The target is an archaeal gamma carbonic anhydrase family protein.

Target sequence: MSVIEFEGKKPKIHPSVFLAPGSWVIGDVTLDEDVNVWTNAVIRGDDDTVRVGARTTVLEGCLVEAPTGNPVEVGSDVIISHGATVHGAKVEDGSIIGIGAIVLDNARIGSMCIVGSGALVSPRTEIPPNQLVLGVPAKPVRECKEAEHEYMRKEHERTLSKAKAYKKIYADKQ

Starting binder sequence: SDYRERIRYLRDAYANGEMDLFEVMIYHDRLIGNYGSDDEFFDALMEVLLEMAAESDDPEDREILALMAVSVARMR

Here is the predicted structure of the unmutated complex.
């Protein structure tokens, strides 16, 4: 894992955070309690700020980057799934950004949304809370169902537990 | 492992009522996680999603399946 200061901007990482080997955190990035960042994920705030709320999961191969003028704000209990991109956008609490989905500059994903795998959320798109969001370009197609939220909550709990286990494993290897 | 057999299972399970659309979405995501480095996989999955959309009796399911196929086409 690599935590990189750039031009005096040093990441602020809560001690509980798990950074997997091969993850990168660069510049003006704040990671709150129990955030977990998996292998080959890149979180880069060298042009503007990146803030990631508590218990948010950033899975393998993700890019979370803030270009100049478009800071990234990711809330708490968000899942950013394998290979997804959050570029200059806001993702509110409890939302899921699906495998390989792309969320572009000044888009806002409301709370408790599910953005489907491979969806492309165009710049400046505003998605209200609790939406299933699909397509290219992505659009809300319906509200999420409780069963969908419950399944994702259980999967996220498993991931959080696994992150704590890996953090302990790597700490013991020092 | 041969993803073609698993994609066929997904299609058949939906058509037979063994999976509802949410279960299809879960299984679909697991396939992408397991096979998502193979361009032929995405072509095969996209084609089956379009077939499932064309054959579904549920208008909402038809729209969701079609949008999933479009998203898979982007991921290639």
């Amino acid at each position: 894992m690599s935590v990189i200061e750039f031009e005096g901007k040093k990441p602020k990482i809560h001690p509980s955070v798990f950074l997997a080997p091969g993850s990168w955190v660069i510049g003006d990035v704040t990671l709150d309690e129990d955030v977990n960042v998996w292998t080959n994920a890149v979180i880069r705030g060298d042009d503007d700020t990146v803030r990631v709320g508590a218990r948010t999961t950033v899975l393998e191969g993700c890019l979370v980057e803030a270009p100049t003028g478009n800071p990234v704000e990711v809330g708490s209990d968000v899942i950013i799934s394998h290979g997804a991109t959050v570029h200059g956008a806001k993702v509110e609490d409890g939302s899921i950004i699906g495998i390989g989905a792309i969320v572009l500059d000044n888009a806002r994903i409301g709370s408790m949304c599910i953005v489907g795998s491979g969806a492309l959320v165009s710049p400046r798109t505003e998605i209200p809370p609790n939406q299933l969001v699909l397509g290219v370009p992505a659009k809300p197609v319906r509200e999420c169902k409780e069963a969908e939220h419950e399944y994702m909550r259980k999967e996220h709990e498993r991931t959080l537990s696994k992150a704590k286990a890996y953090k302990k494993i790597y700490a013991d290897k020092q | 492992s041969d993803y073609r057999e698993r994609i066929r299972y997904l299609r058949d399970a939906y058509a037979n009522g063994e999976m509802d659309l949410f279960e299809v979405m879960i299984y679909h995501d697991r396939l992408i996680g397991n096979y998502g480095s193979d361009d032929e996989f995405f072509d095969a999955l996209m084609e089956v999603l379009l077939e499932m959309a064309a054959e579904s009796d549920d208008p909402e399911d038809r729209e969701i399946l079609a949008l999933m196929a479009v998203s898979v086409a982007r991921m290639r």

All structures and effects described here come from computation, not from experiment.

Problem 1. With the starting binder as the baseline, what does Arg74Tyr + Met75Leu, in helix 4, do?

Solution. The variant ranks lower. Arg74 hydrogen-bonds to the backbone of target Gly100 and Gly118 and lies against Ile102, Gly118 and Val136; tyrosine keeps only the Val136 contact. Leu75 trades target Ile99 for Gly100, and binder Ser71 loses its hydrogen bond to the target's Gly135 backbone. The lost bonds are a likely cause, though neither substitution is tested alone.

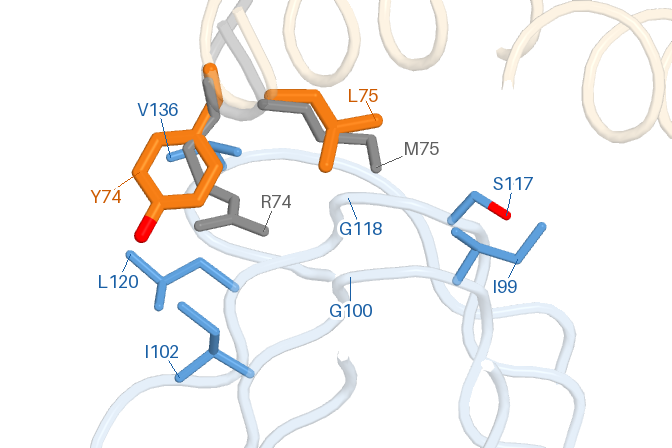
Arg74Tyr + Met75Leu, with old side chains gray, new ones orange, and target residues including Ile99, Gly100, Gly118 and Val136 blue. In every panel, a dashed line is a polar contact in that particular model; only those that persist from model to model count as bonds in the text.

Problem 2. How does Ile26Val + Ile32Lys, in helix 2, fare?

Solution. It comes out behind in the prediction. Val26 still meets target Tyr151, but Lys32 exchanges packing against target Ile99 for a hydrogen bond to Ser117. The bond from binder Ser71 to target Gly135 also disappears. The new polar contact may not repay these losses.

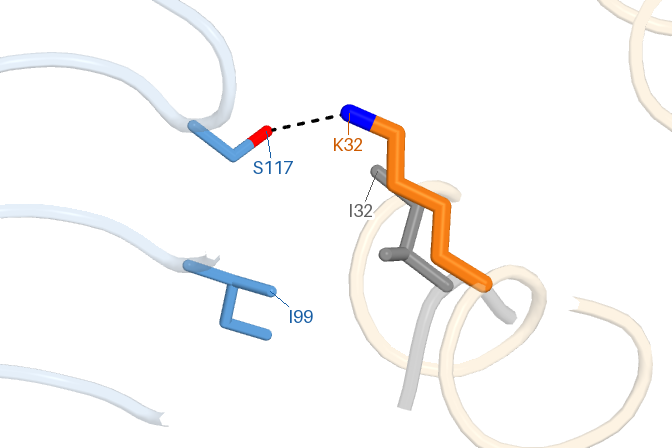
Ile32Lys beside target Ile99 and Ser117.

Problem 3. What is the effect of Leu67Phe, in helix 4?

Solution. The predicted effect is strongly negative. Leu67 fits against target Leu134, Gly135 and Lys139, whereas with phenylalanine the binder cannot be placed reliably. Both side chains are hydrophobic, so the ring's size or shape is the probable difficulty.

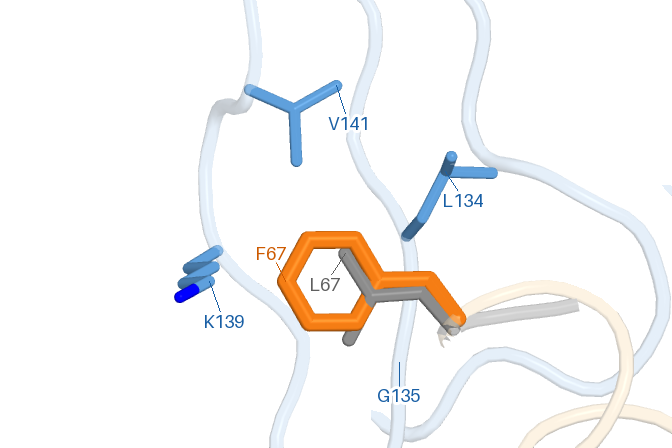
Leu67Phe, overlaid on the baseline's pose, with target Leu134, Gly135, Lys139 and Val141.

Problem 4. Where does Ser71Lys, a helical turn further along, rank?

Solution. It ranks far lower. The small Ser71 sits against target Gly118 and hydrogen-bonds to the Gly135 backbone, while the lysine variant yields no dependable model of the complex. The helix runs close to the target's main chain here, presumably leaving no room for a long, charged side chain.

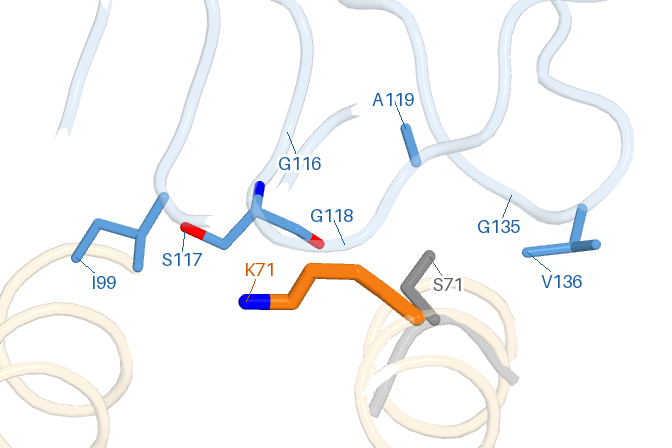
Ser71Lys, overlaid on the baseline's pose, with target Ser117, Gly118, Gly135 and Val136.

Problem 5. What follows from Phe22Tyr + Leu67Tyr, in helices 2 and 4?

Solution. The pair comes out far behind in the prediction. Phe22 normally rests on target Glu148 and Tyr151, but the variant's placement is too uncertain to read new contacts. Step 3 makes the ring at binder position 67 the likelier culprit, and the effect of Phe22Tyr alone remains unknown.

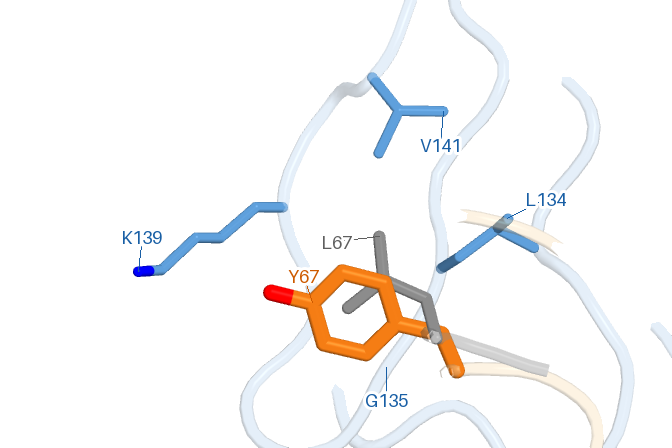
Leu67Tyr with target Leu134, Gly135, Lys139 and Val141.

Problem 6. How does Met75Ala, near the end of helix 4, compare with the baseline?

Solution. It ranks much lower. Methionine reaches target Ile99 and Gly118, while alanine only grazes Gly118. Cutting the flexible, nonpolar side chain back to a methyl group probably leaves this patch of target loops uncovered.

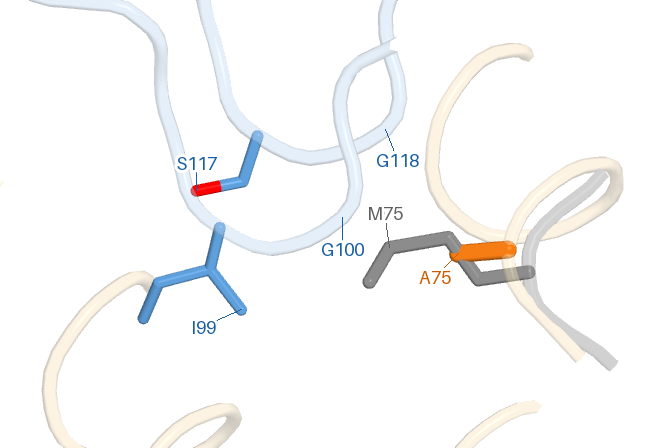
Met75Ala with target Ile99, Gly100, Ser117 and Gly118.

Problem 7. What happens with Leu67Phe + Met75Leu, both in helix 4?

Solution. The predicted effect is large and negative. This time Phe67 is modelled against target Leu134, Gly135 and Lys139 and also reaches Val141, while Leu75 again swaps target Ile99 for Gly100. These contacts do not explain so large a drop, but the result agrees with the other aromatic substitutions at position 67.

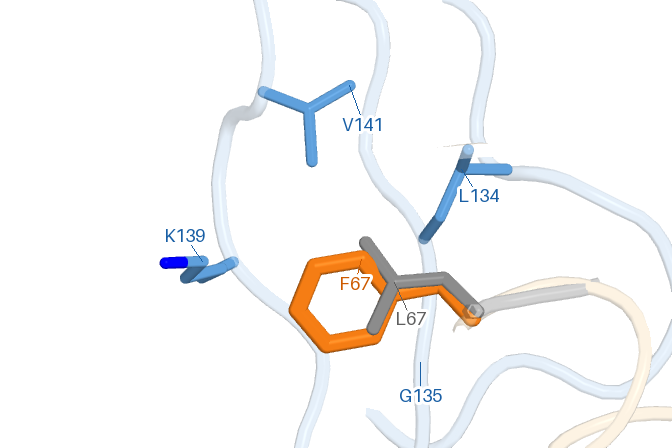
Leu67Phe with target Leu134, Gly135, Lys139 and Val141.

Problem 8. What does Ile26Val + Asp29Pro do in helix 2?

Solution. This variant ranks lower, so the starting binder remains the baseline. Val26 keeps its contact with target Tyr151. Asp29 lies against target Ile99 and hydrogen-bonds to Ser117, but proline hardly reaches either, and binder Ile32 also loses its packing with Ile99. Proline cannot make that side-chain bond and tends to distort helices, which makes it the main suspect, though Val26 may contribute.

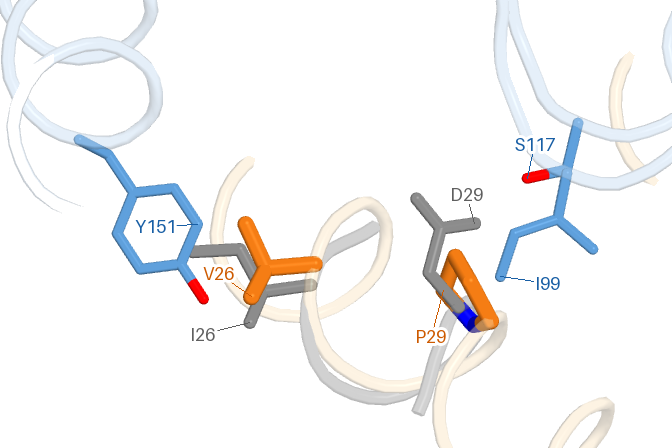
Ile26Val + Asp29Pro with target Ile99, Ser117 and Tyr151.

Problem 9. What is the effect of Gly33Leu, in helix 2?

Solution. It comes out ahead in the prediction and becomes the baseline. Gly33 only brushes target Ile99, whereas leucine settles against both Ile99 and His82. Binder Ile32 gives up its own packing with Ile99. The gain plausibly comes from covering more of this surface with a nonpolar side chain, and leucine also suits a helix better than glycine does.

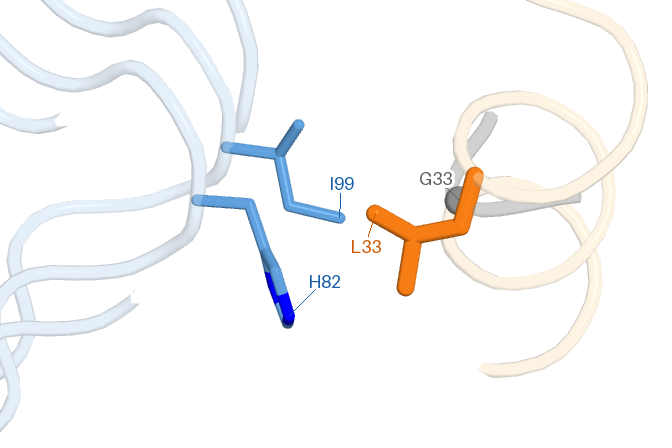
Gly33Leu with target His82 and Ile99.

Problem 10. How does Leu65Phe, in helix 4, fare?

Solution. The ranking is essentially unchanged, and Leu65 stays. Neither side chain makes lasting contact with the target, which may be why a ring is tolerated here, unlike at position 67.

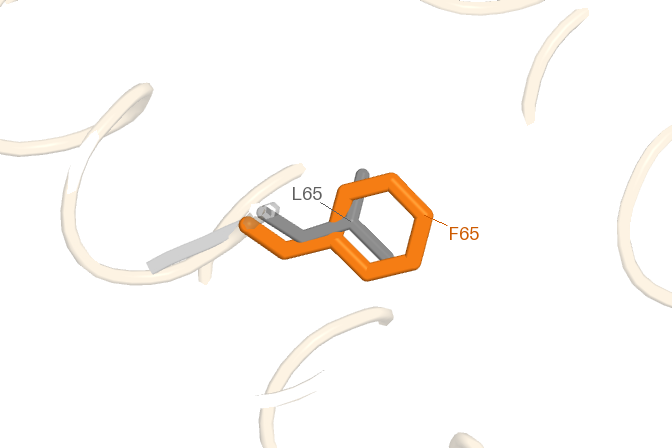
Leu65Phe, with no target residue close enough to draw.

Problem 11. What follows from Ile32Leu + Val70Thr, in helices 2 and 4?

Solution. The predicted effect is about neutral, and the pair is not kept. Binder position 32 is now marginal to the interface with either side chain. Thr70 loosens valine's contact with target Val136, while binder Ser71 gains a hydrogen bond to the target's Gly118 backbone. The loss and gain may cancel.

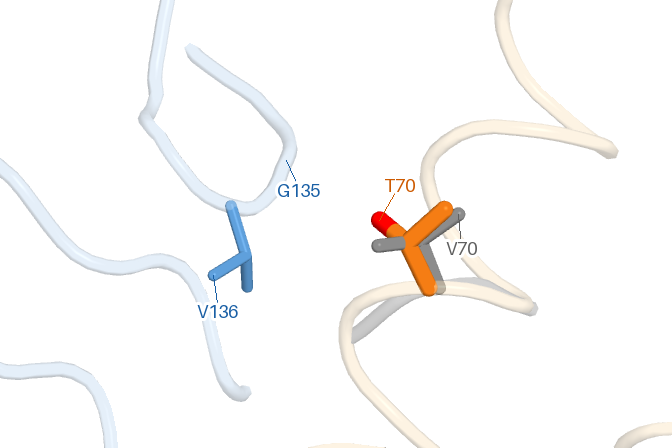
Val70Thr with target Gly135 and Val136.

Problem 12. Where does Val70Gln + Ser71Gly, in helix 4, rank?

Solution. It ranks higher, and both substitutions join Leu33 in the baseline. Gln70 keeps the packing against target Val136 and adds a hydrogen bond to its backbone, a pairing that suits a longer side chain tipped with an amide. Ser71 rests on target Gly118, whereas Gly71 only skims Ser117, Gly118 and Val136. Binder Met75 shifts from target Ile99 to Ser117. The new bond may supply the gain, and glycine may ease the fit against the target's loops, but their shares cannot be separated.

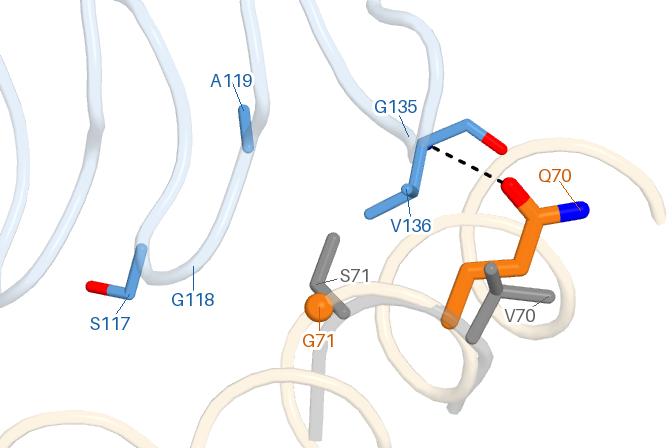
Val70Gln + Ser71Gly with target Ser117, Gly118, Gly135 and Val136.

Problem 13. What does Met25Leu + Arg30Lys do in helix 2?

Solution. It comes out about level and is not adopted. Leu25 retains little of methionine's contact with target Leu132, and Lys30 loses arginine's hydrogen bond to target Tyr151. That these losses go unpenalized suggests neither contact contributes much.

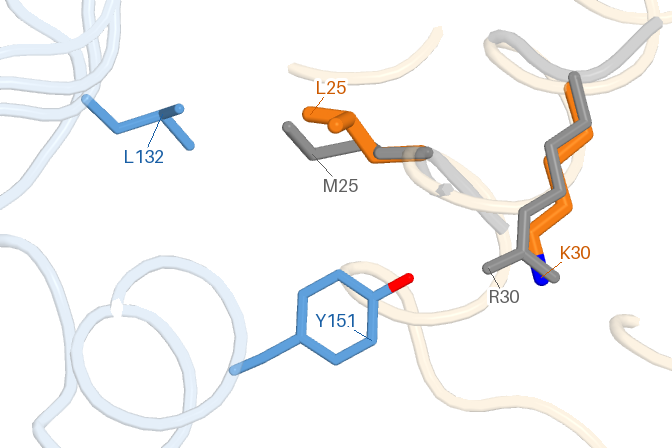
Met25Leu + Arg30Lys with target Leu132 and Tyr151.

Problem 14. How does Glu5Ala + Ala13Ser, in helix 1, compare with the baseline?

Solution. The two rank about the same, and the baseline stands. One substitution removes a charge and the other adds a hydroxyl, but neither position engages the target consistently before or after.

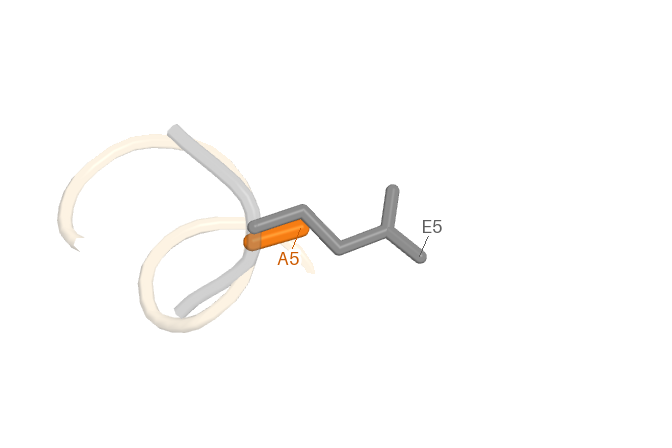
Glu5Ala, with no target residue near enough to show.

Problem 15. What happens with Asn16Arg + Asp57Ser, in helix 1 and a loop respectively?

Solution. The prediction hardly moves, and neither substitution is kept. Both make the binder's net charge more positive, but at sites with no stable target contact in either version.

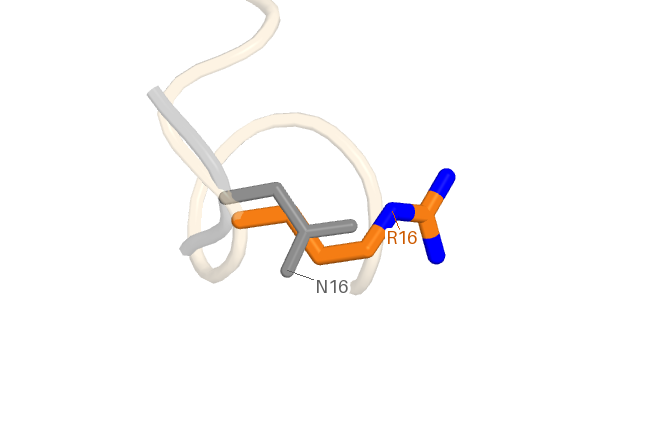
Asn16Arg, with no target residue within drawing range.

Problem 16. What is the effect of Ser37Lys, in a binder loop?

Solution. The predicted effect is negligible, so Ser37 remains. Like the serine, the longer, charged lysine finds no regular partner on the target.

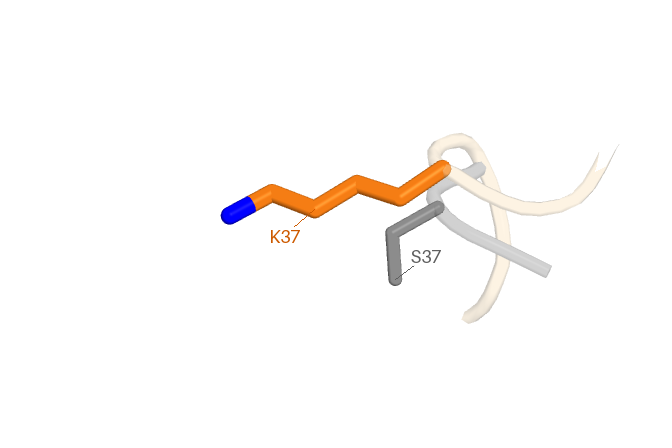
Ser37Lys, with no target residue close enough to draw.

Problem 17. How does Ala13Ser, in helix 1, fare on its own?

Solution. It ranks roughly level with the baseline and is set aside. Neither residue holds a target contact. This suggests that step 14 is not hiding two opposing effects.

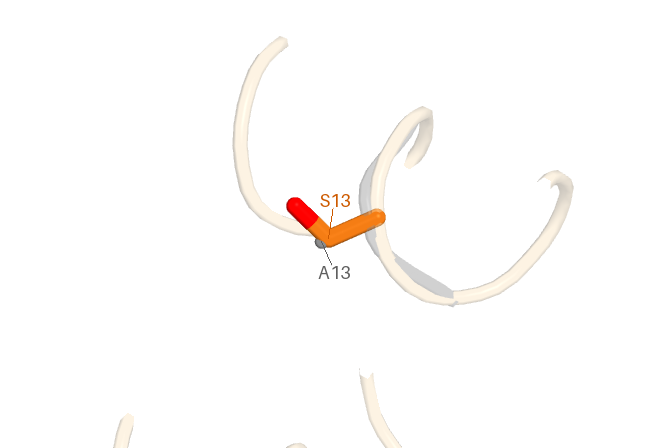
Ala13Ser, with no target residue near enough to show.

Problem 18. What does Leu10Met do in helix 1?

Solution. It comes out about even in the prediction and is not carried forward. Position 10 stays off the interface, although binder Met25 loses its packing against target Leu132. As in step 13, that contact appears dispensable.

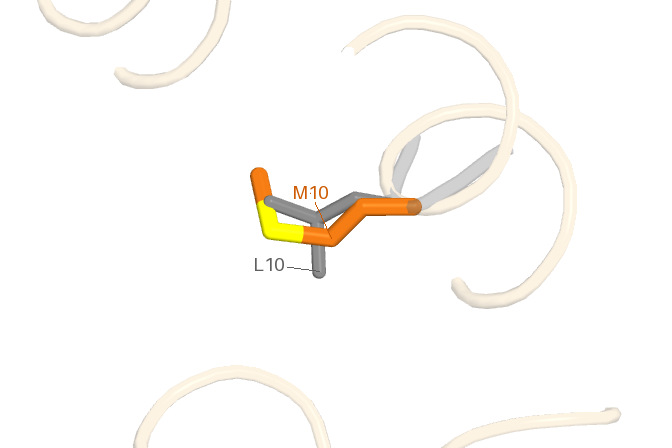
Leu10Met, with no target residue within drawing range.

The best design overall is the baseline from step 12, carrying Gly33Leu + Val70Gln + Ser71Gly. It ranks far higher than the starting binder, and its interface is predicted with confidence.

Final binder sequence: SDYRERIRYLRDAYANGEMDLFEVMIYHDRLILNYGSDDEFFDALMEVLLEMAAESDDPEDREILALMAQGVARMR

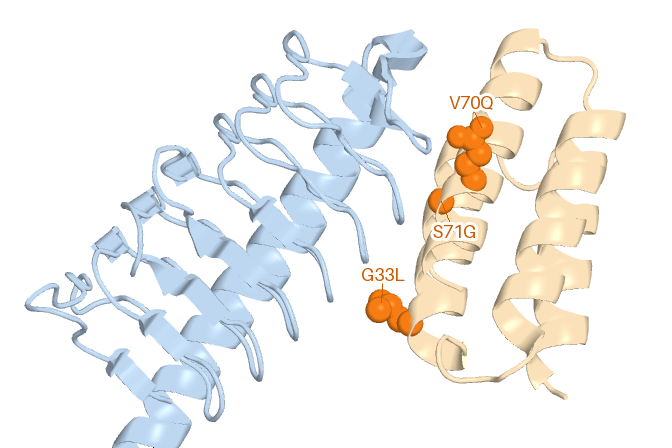
The whole final complex, with the target pale blue, the binder pale orange, and the side chains changed by Gly33Leu + Val70Gln + Ser71Gly as orange spheres.

Against this target, the predictions favor a binder whose helices 2 and 4 combine close nonpolar packing with hydrogen bonds to the target's loops. On helix 4, they favor leucine at 67 against target Leu134, Gly135 and Lys139, a very small residue at 71, and a long nonpolar side chain such as methionine at 75, over target Gly118. Long hydrogen-bond donors suit the exposed backbone nearby: Arg74 reaches target Gly100 and Gly118, and Gln70, favored together with Gly71, reaches target Val136. On helix 2, the predictions favor leucine at 33 against target His82 and Ile99, and keeping Asp29 bonded to target Ser117.

Other modelled contacts are never tested individually. Binder Phe22 and Ile26 cover target Tyr151, binder Ile64 meets target Leu132, Leu134 and Val141, and binder Glu60 and Glu63 form salt bridges with target Arg142 and Lys139, respectively.

The predictions argue most strongly against an aromatic ring at binder position 67, lysine at 71 and alanine at 75. Tyrosine at 74, proline at 29 and lysine at 32 also look unfavorable, though each appears only in a pair. The substitutions tried away from the interface make little predicted difference.